Minibinder designs against a helix-turn-helix transcriptional regulator

The target was a helix-turn-helix transcriptional regulator from Pseudomonadota.

Target sequence: MAKSYQIDDCPVARTLDLIGERWTLLLLRDLLLHGPRRFQDFQASLPGVAPNTLSARLKTMEDNGLVRREMYSERPPRLEYVLTDKGKSLGPVVKAMREWGSKHR

Starting binder sequence: MEEIEEKLKLVERAAERKDSPNASYVLNFNLEELYSEIKSVIPVDDSITDIFLKLMRKAKKDEYTKEEVFEFARKIRKAVFEQ

Predicted complex (target, then binder):
Amino acid sequence: MAKSYQIDDCPVARTLDLIGERWTLLLLRDLLLHGPRRFQDFQASLPGVAPNTLSARLKTMEDNGLVRREMYSERPPRLEYVLTDKGKSLGPVVKAMREWGSKHR
Amino acid sequence: MEEIEEKLKLVERAAERKDSPNASYVLNFNLEELYSEIKSVIPVDDSITDIFLKLMRKAKKDEYTKEEVFEFARKIRKAVFEQ
């Protein structure tokens, strides 16, 4: 598990441990807006992200229970990333960020 | 106003994917985003709010159809762009 901020009893710090890495909130946003997404769909939405970085972020999100991989085709085998219930519960956080960002252009 | 049309298209796309995982949640998320965008640009009256509430209630119960979402989008486009 990634090292914590080492701040006692801080819910914001606990949240940042899960979603504070670069790109993670944008990946969540992508899934909230579009539903299930393939790896290349994320690349199209986020052209600035390196493939190794994207792979690492998705793995961390999966390890933290925010997304899961689901096979949507068996021939050829194809996978999509899908928000879990825990991942969906971050919807209000993403909404608040969008609202704040819209007001402070 | 381009942002409103973009968000309307996302609502319609969510309806196109009704059989996908999380479909009703994705629809509801996009409906909230669209409503917020409209409020930021024009005064929102009770008729627009009622149109949103009717579809949002169905989305929460997973009782909507694709046709209902496209009818919603038509009404919103008329109310926002043709008034």

All structures and changes in binding were predicted, and none was measured.

The first design made Arg13→Ala + Val26→Ala + Glu33→Asn in the starting binder, the initial parent. Val26 had rested on target Gly35, Glu33 had formed a salt bridge with target Arg98, and Arg13 had no steady partner. Predicted binding was much weaker, so the parent stayed. Ala26 only grazed the target, Asn33 touched Arg98 without pairing with its charge, and binder Arg17 lost its bonds to target Pro36 and Glu80. Lost packing and polar contacts probably both contributed.

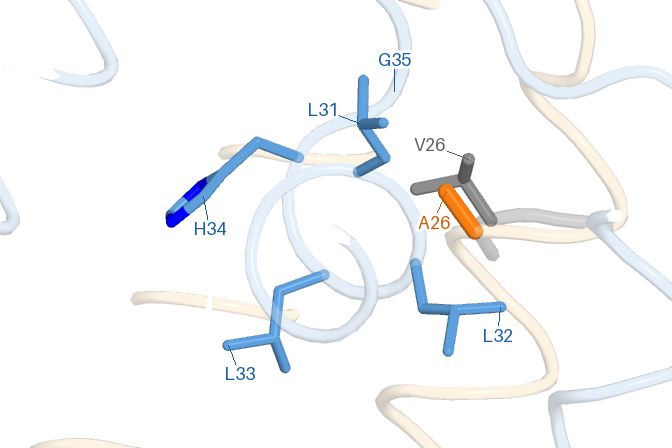
Val26→Ala near target Leu31 to Gly35, with the old side chain gray, the new one orange and target residues blue. Throughout, dashed lines are the polar contacts of just the one model drawn; a bond that most other predictions lack is treated as absent in the text.

Arg13→His + Val26→Glu + Phe29→Ile changed the same valine and a ring that lay against target Leu32, Leu33 and Gly91. The design ranked worse and was dropped. The binder docked differently, with Ile29 on target Phe39 and Glu26 brushing target Asn52 and Ser55. Adding a charge and removing the ring may have spoiled the fit to the original nonpolar patch.

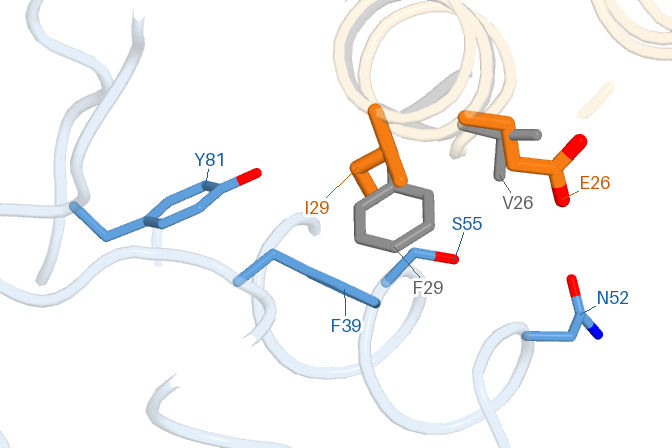
Phe29→Ile and Val26→Glu near target Phe39, Asn52, Ser55 and Tyr81, with the parent overlaid on the new pose.

In Leu10→His + Arg17→Lys + Glu33→Phe, the leucine had skimmed target Leu33 and His34, the arginine had bonded to target Glu80 and the Pro36 backbone, and the glutamate had paired with target Arg98. The result was inferior by the score. Lys17 bonded to the target His34 backbone instead, and Phe33 lay against target Leu33, Lys95 and Arg98. Binder Glu37 took over the Arg98 salt bridge, apparently without making up for the losses.

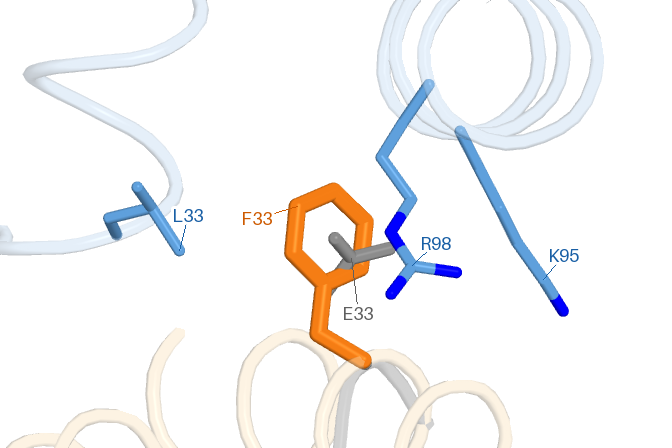
Glu33→Phe with target Leu33, Lys95 and Arg98.

Next came Ala15→Gly + Ser20→Arg + Tyr25→Phe. Ala15 had no steady contact, Ser20 touched target Pro36, and Tyr25 sat on target Leu32 and Lys88, hydrogen-bonding to the latter's backbone. Predicted binding was stronger, and this design became the parent. Arg20 replaced binder Arg17 as the salt-bridge partner of target Glu80, while Phe25 kept the ring's packing. The loop may offer a better approach to Glu80, and the tyrosine hydroxyl seemed dispensable, though no mutation was tested alone.

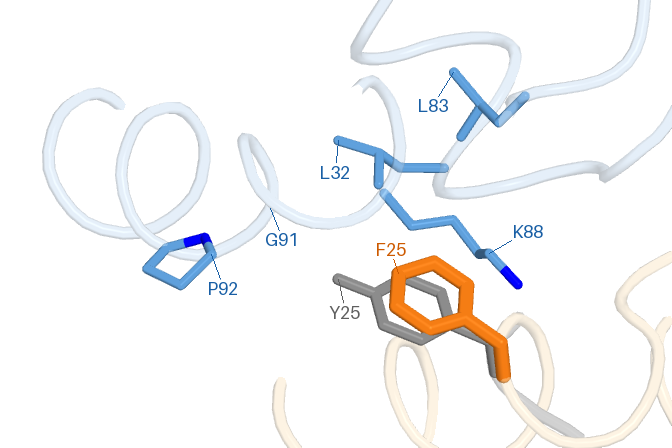
Tyr25→Phe with target Leu32, Leu83, Lys88, Gly91 and Pro92.

Ser40→Ala + Asp50→Asn + Asp62→Gly altered residues with no lasting target contact. The ranking was essentially unchanged, and the parent was kept. The replacements also lay outside the interface, which probably explains the indifference, although binder Val26 gained contact with target Gly35.

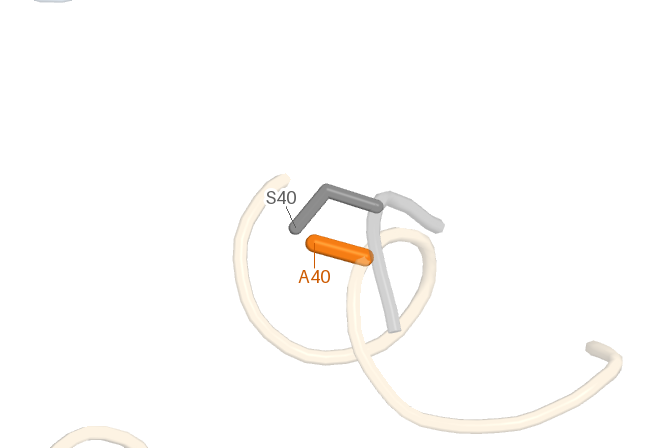
Ser40→Ala, with no target residue near enough to draw.

Lys7→Arg + Arg13→Glu + Lys61→Ala also changed residues without steady partners. It ranked better and was carried forward as the parent. Glu13 hydrogen-bonded to target His34, and binder Arg20 and Glu33 settled against target Pro36 and Arg98, respectively. These gains plausibly outweighed new like-charge approaches, of binder Arg7 to target Arg98 and binder Arg17 to target Arg37.

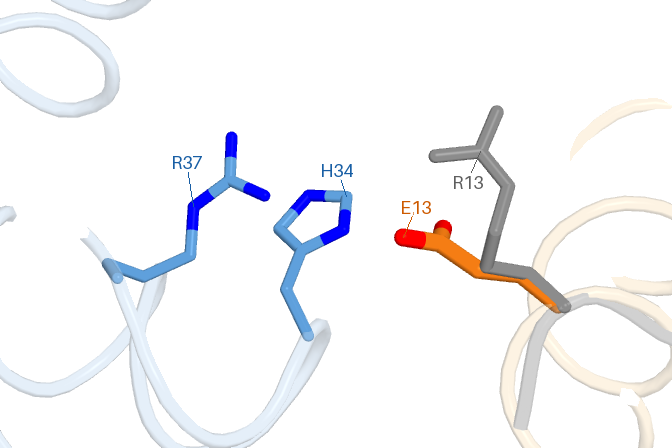
Arg13→Glu with target His34 and Arg37.

Glu13→Gln + Arg20→Ser + Glu32→Gln neutralized the partners of target His34, Glu80 and Lys95, in that order. It was predicted to weaken binding and was set aside. The new side chains made only glancing contacts, though binder Glu33 picked up Lys95. The original hydrogen bond and salt bridges therefore seemed useful as a group.

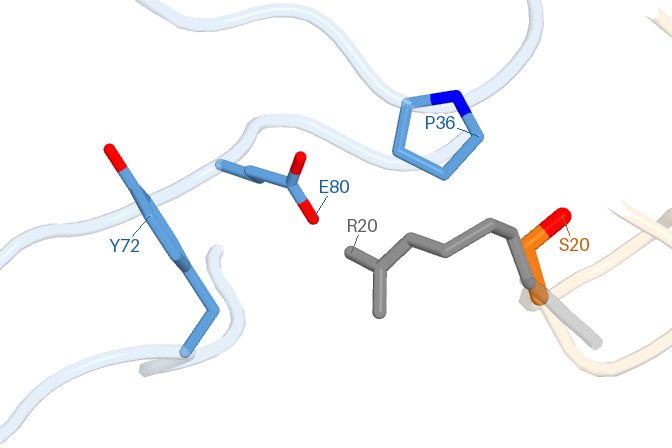
Arg20→Ser with target Pro36, Tyr72 and Glu80.

Before Arg7→Leu + Glu13→Lys + Phe25→Val, the arginine sat near target Arg98, the glutamate bonded to target His34, and the ring covered target Leu32 and Lys88. This design ranked far worse. Leu7 and Lys13 found no steady partners, and Val25 reached only Lys88. Any relief of charge repulsion was probably small beside the loss of the His34 bond and the Leu32 packing.

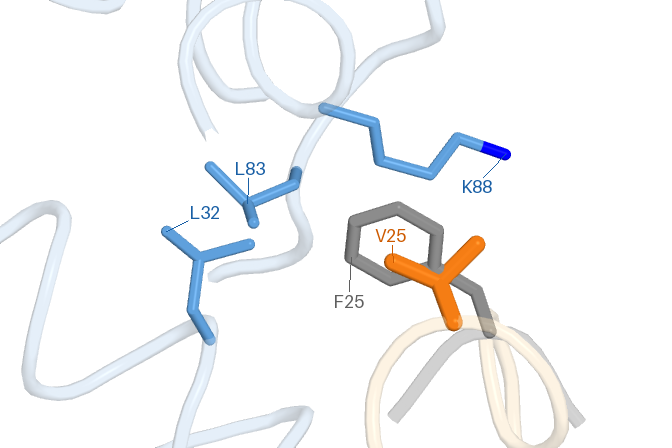
Phe25→Val with target Leu32, Leu83 and Lys88.

Asn28→His + Val41→Gln + Asp50→Asn involved positions that made no regular contact with the target. The design was superior by the score and became the parent. The new residues made none either, and binder Glu33 stopped packing against target Arg98 while keeping its salt bridge. The contacts did not explain the gain.

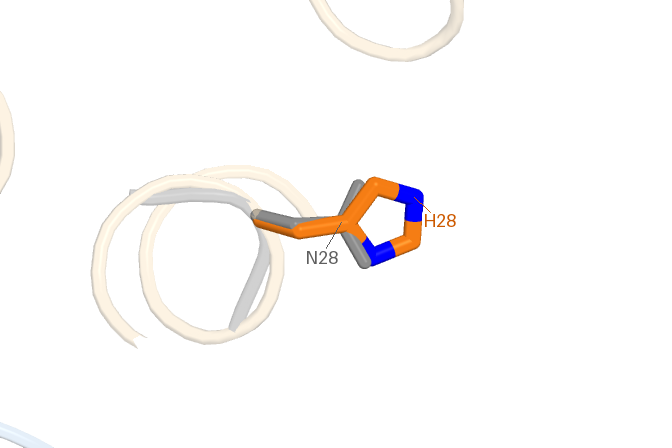
Asn28→His, with no target residue close enough to show.

Arg7→His + Arg20→Glu + Ser36→Tyr replaced the arginine near target Arg98, the arginine paired with target Glu80, and a serine that grazed target Arg98 and Glu99. Predicted binding was far weaker. The binder could not be placed reliably, so its new contacts were unknown. Repulsion between Glu20 and target Glu80 was one plausible cause.

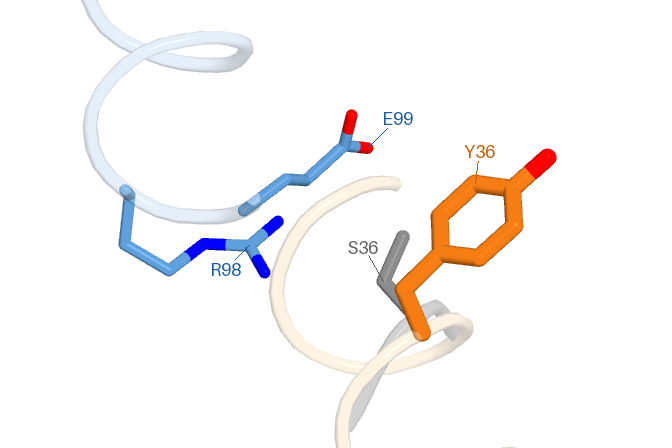
Ser36→Tyr overlaid on the parent's pose, with target Arg98 and Glu99.

Arg20→Trp + Phe25→Val + Glu32→Asp changed the salt-bridge partners of target Glu80 and Lys95, along with the ring on target Leu32 and Lys88. It was greatly inferior by the score. No trustworthy binding arrangement emerged, perhaps because a charge, a ring and some of an acid's reach were removed together.

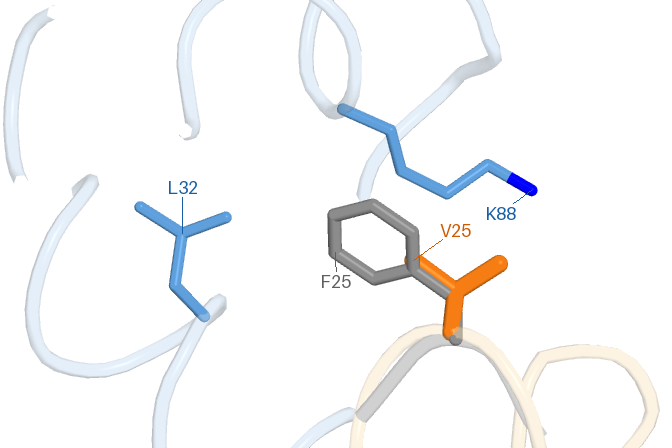
Phe25→Val overlaid on the parent's pose, with target Leu32 and Lys88.

Phe25→Ile + Val26→Asp + Glu33→His altered that ring again, the valine now resting on target His34, and the acid paired with target Arg98. The design ranked much worse, and its position on the target was uncertain. Aspartate is costly to bury, and isoleucine and histidine may have been poor substitutes for a flat ring and a negative charge.

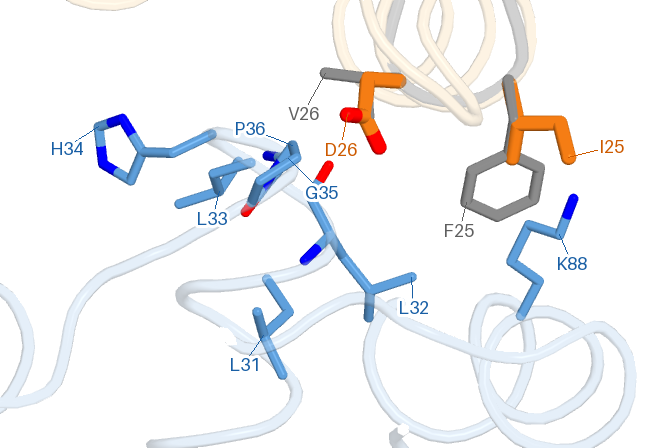
Val26→Asp and Phe25→Ile overlaid on the parent's pose, with target Leu31 to Pro36 and Lys88.

In Leu10→Phe + Arg17→Asn + Arg20→Lys, Leu10 had leaned on target Leu33, Arg17 had hydrogen-bonded to the target backbone at His34 and Pro36, and Arg20 had paired with target Glu80. Predicted binding was weaker. Phe10 still packed against Leu33 and Lys20 kept the salt bridge, but Asn17 scarcely reached His34. The missing backbone bonds were the likeliest cause, although that mutation was not isolated.

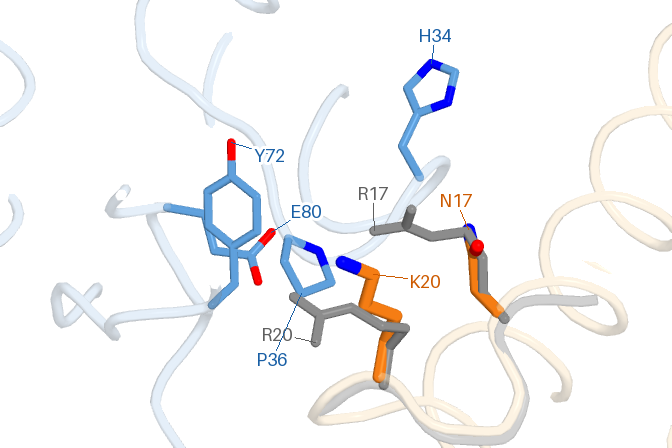
Arg20→Lys and Arg17→Asn with target His34, Pro36, Tyr72 and Glu80.

Glu13→Lys + Arg20→Trp + Glu33→Ile exchanged the polar partners of target His34, Glu80 and Arg98. It was predicted to weaken binding greatly. Lys13 put a positive charge beside target Arg37, while Trp20 and Ile33 lay against target Pro36 and Arg98, respectively. Nonpolar contact apparently could not offset the poorer charge matching, even with binder Glu37 bridging to Arg98.

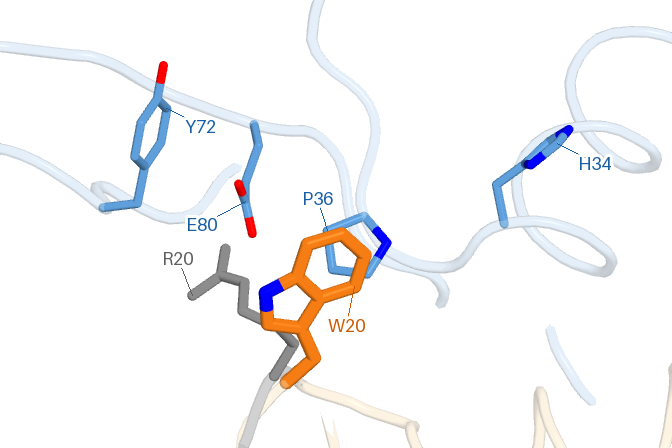
Arg20→Trp with target His34, Pro36, Tyr72 and Glu80.

Arg17→Asn + Phe25→Leu + Glu33→Asp shrank the hydrogen-bond donor to target His34 and Pro36, the ring on target Leu32 and Lys88, and the partner of target Arg98. It ranked worse than the parent. Asp33 preserved the salt bridge, but Asn17 lost the backbone bonds and Leu25 lost Leu32. Reach at positions 17 and 25 was the probable shortfall.

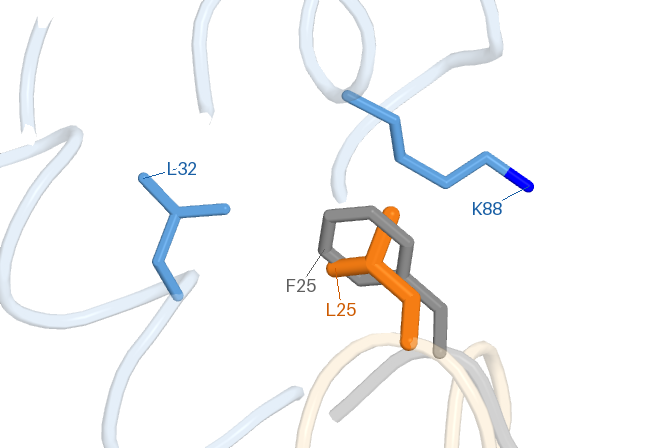
Phe25→Leu with target Leu32 and Lys88.

Leu10→Ala + Phe29→Met + Glu32→Gln changed the leucine on target Leu33, the ring spanning target Leu32, Leu33, Gly91 and Lys95, and the acid paired with that lysine. Predicted binding was much weaker. Ala10 lost contact, Met29 retained only Leu32, and Gln32 touched Lys95 without a salt bridge. Binder Glu13 and Arg17 also lost bonds to target His34 and Pro36, respectively, suggesting that thinner packing loosened neighboring contacts.

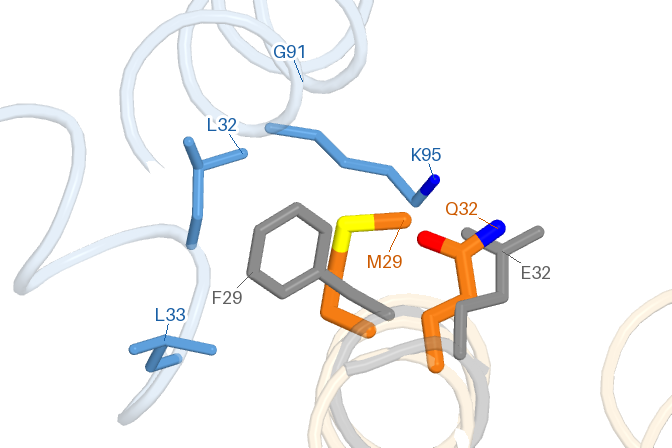
Phe29→Met and Glu32→Gln with target Leu32, Leu33, Gly91 and Lys95.

Asn22→Glu + Asn30→Val + Glu33→Gln replaced a set of polar contacts. Asn22 had hydrogen-bonded to target Lys88 and the Leu83 backbone, Asn30 to the target Leu33 backbone, and Glu33 had paired with target Arg98. The design was far inferior by the score and gave no dependable pose. Neither a glutamate nor a valine side chain can donate hydrogen bonds as asparagine does, which may have compounded the loss of the charge at position 33.

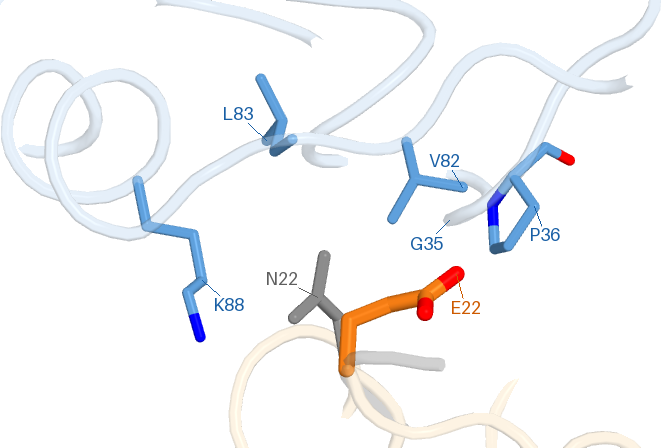
Asn22→Glu overlaid on the parent's pose, with target Gly35, Pro36, Val82, Leu83 and Lys88.

The best design overall carried Lys7→Arg + Arg13→Glu + Ala15→Gly + Ser20→Arg + Tyr25→Phe + Asn28→His + Val41→Gln + Asp50→Asn + Lys61→Ala. It ranked far better than the starting binder, and its interface was predicted with confidence.

Final binder sequence: MEEIEERLKLVEEAGERKDRPNASFVLHFNLEELYSEIKSQIPVDDSITNIFLKLMRKAKADEYTKEEVFEFARKIRKAVFEQ

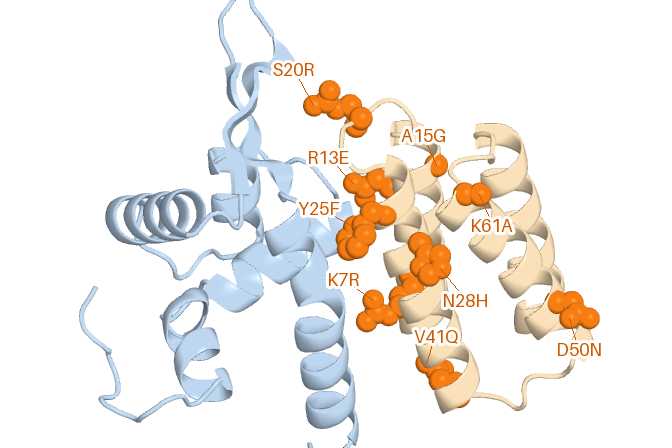
The final complex, with the target pale blue, the binder pale orange and side chains that differ from the start as orange spheres.

Because mutations came in groups, preferences at single positions remain inferences. The predictions favored a nonpolar center, with binder Phe25 and Phe29 covering target Leu32, Leu33, Lys88 and Gly91, flanked by binder Leu10 and Val26. Around it they favored hydrogen-bond donors that reached the target backbone, namely binder Arg17, Asn22 and Asn30. At the rim they favored a positive side chain at binder position 20 for target Glu80, acids at 32 and 33 for target Lys95 and Arg98, and glutamate at 13 for target His34. They disfavored designs with nonaromatic residues at binder positions 25 or 29, acids at 20 or 26, a shorter side chain at 17, lysine at 13, or uncharged residues in place of the salt-bridge partners.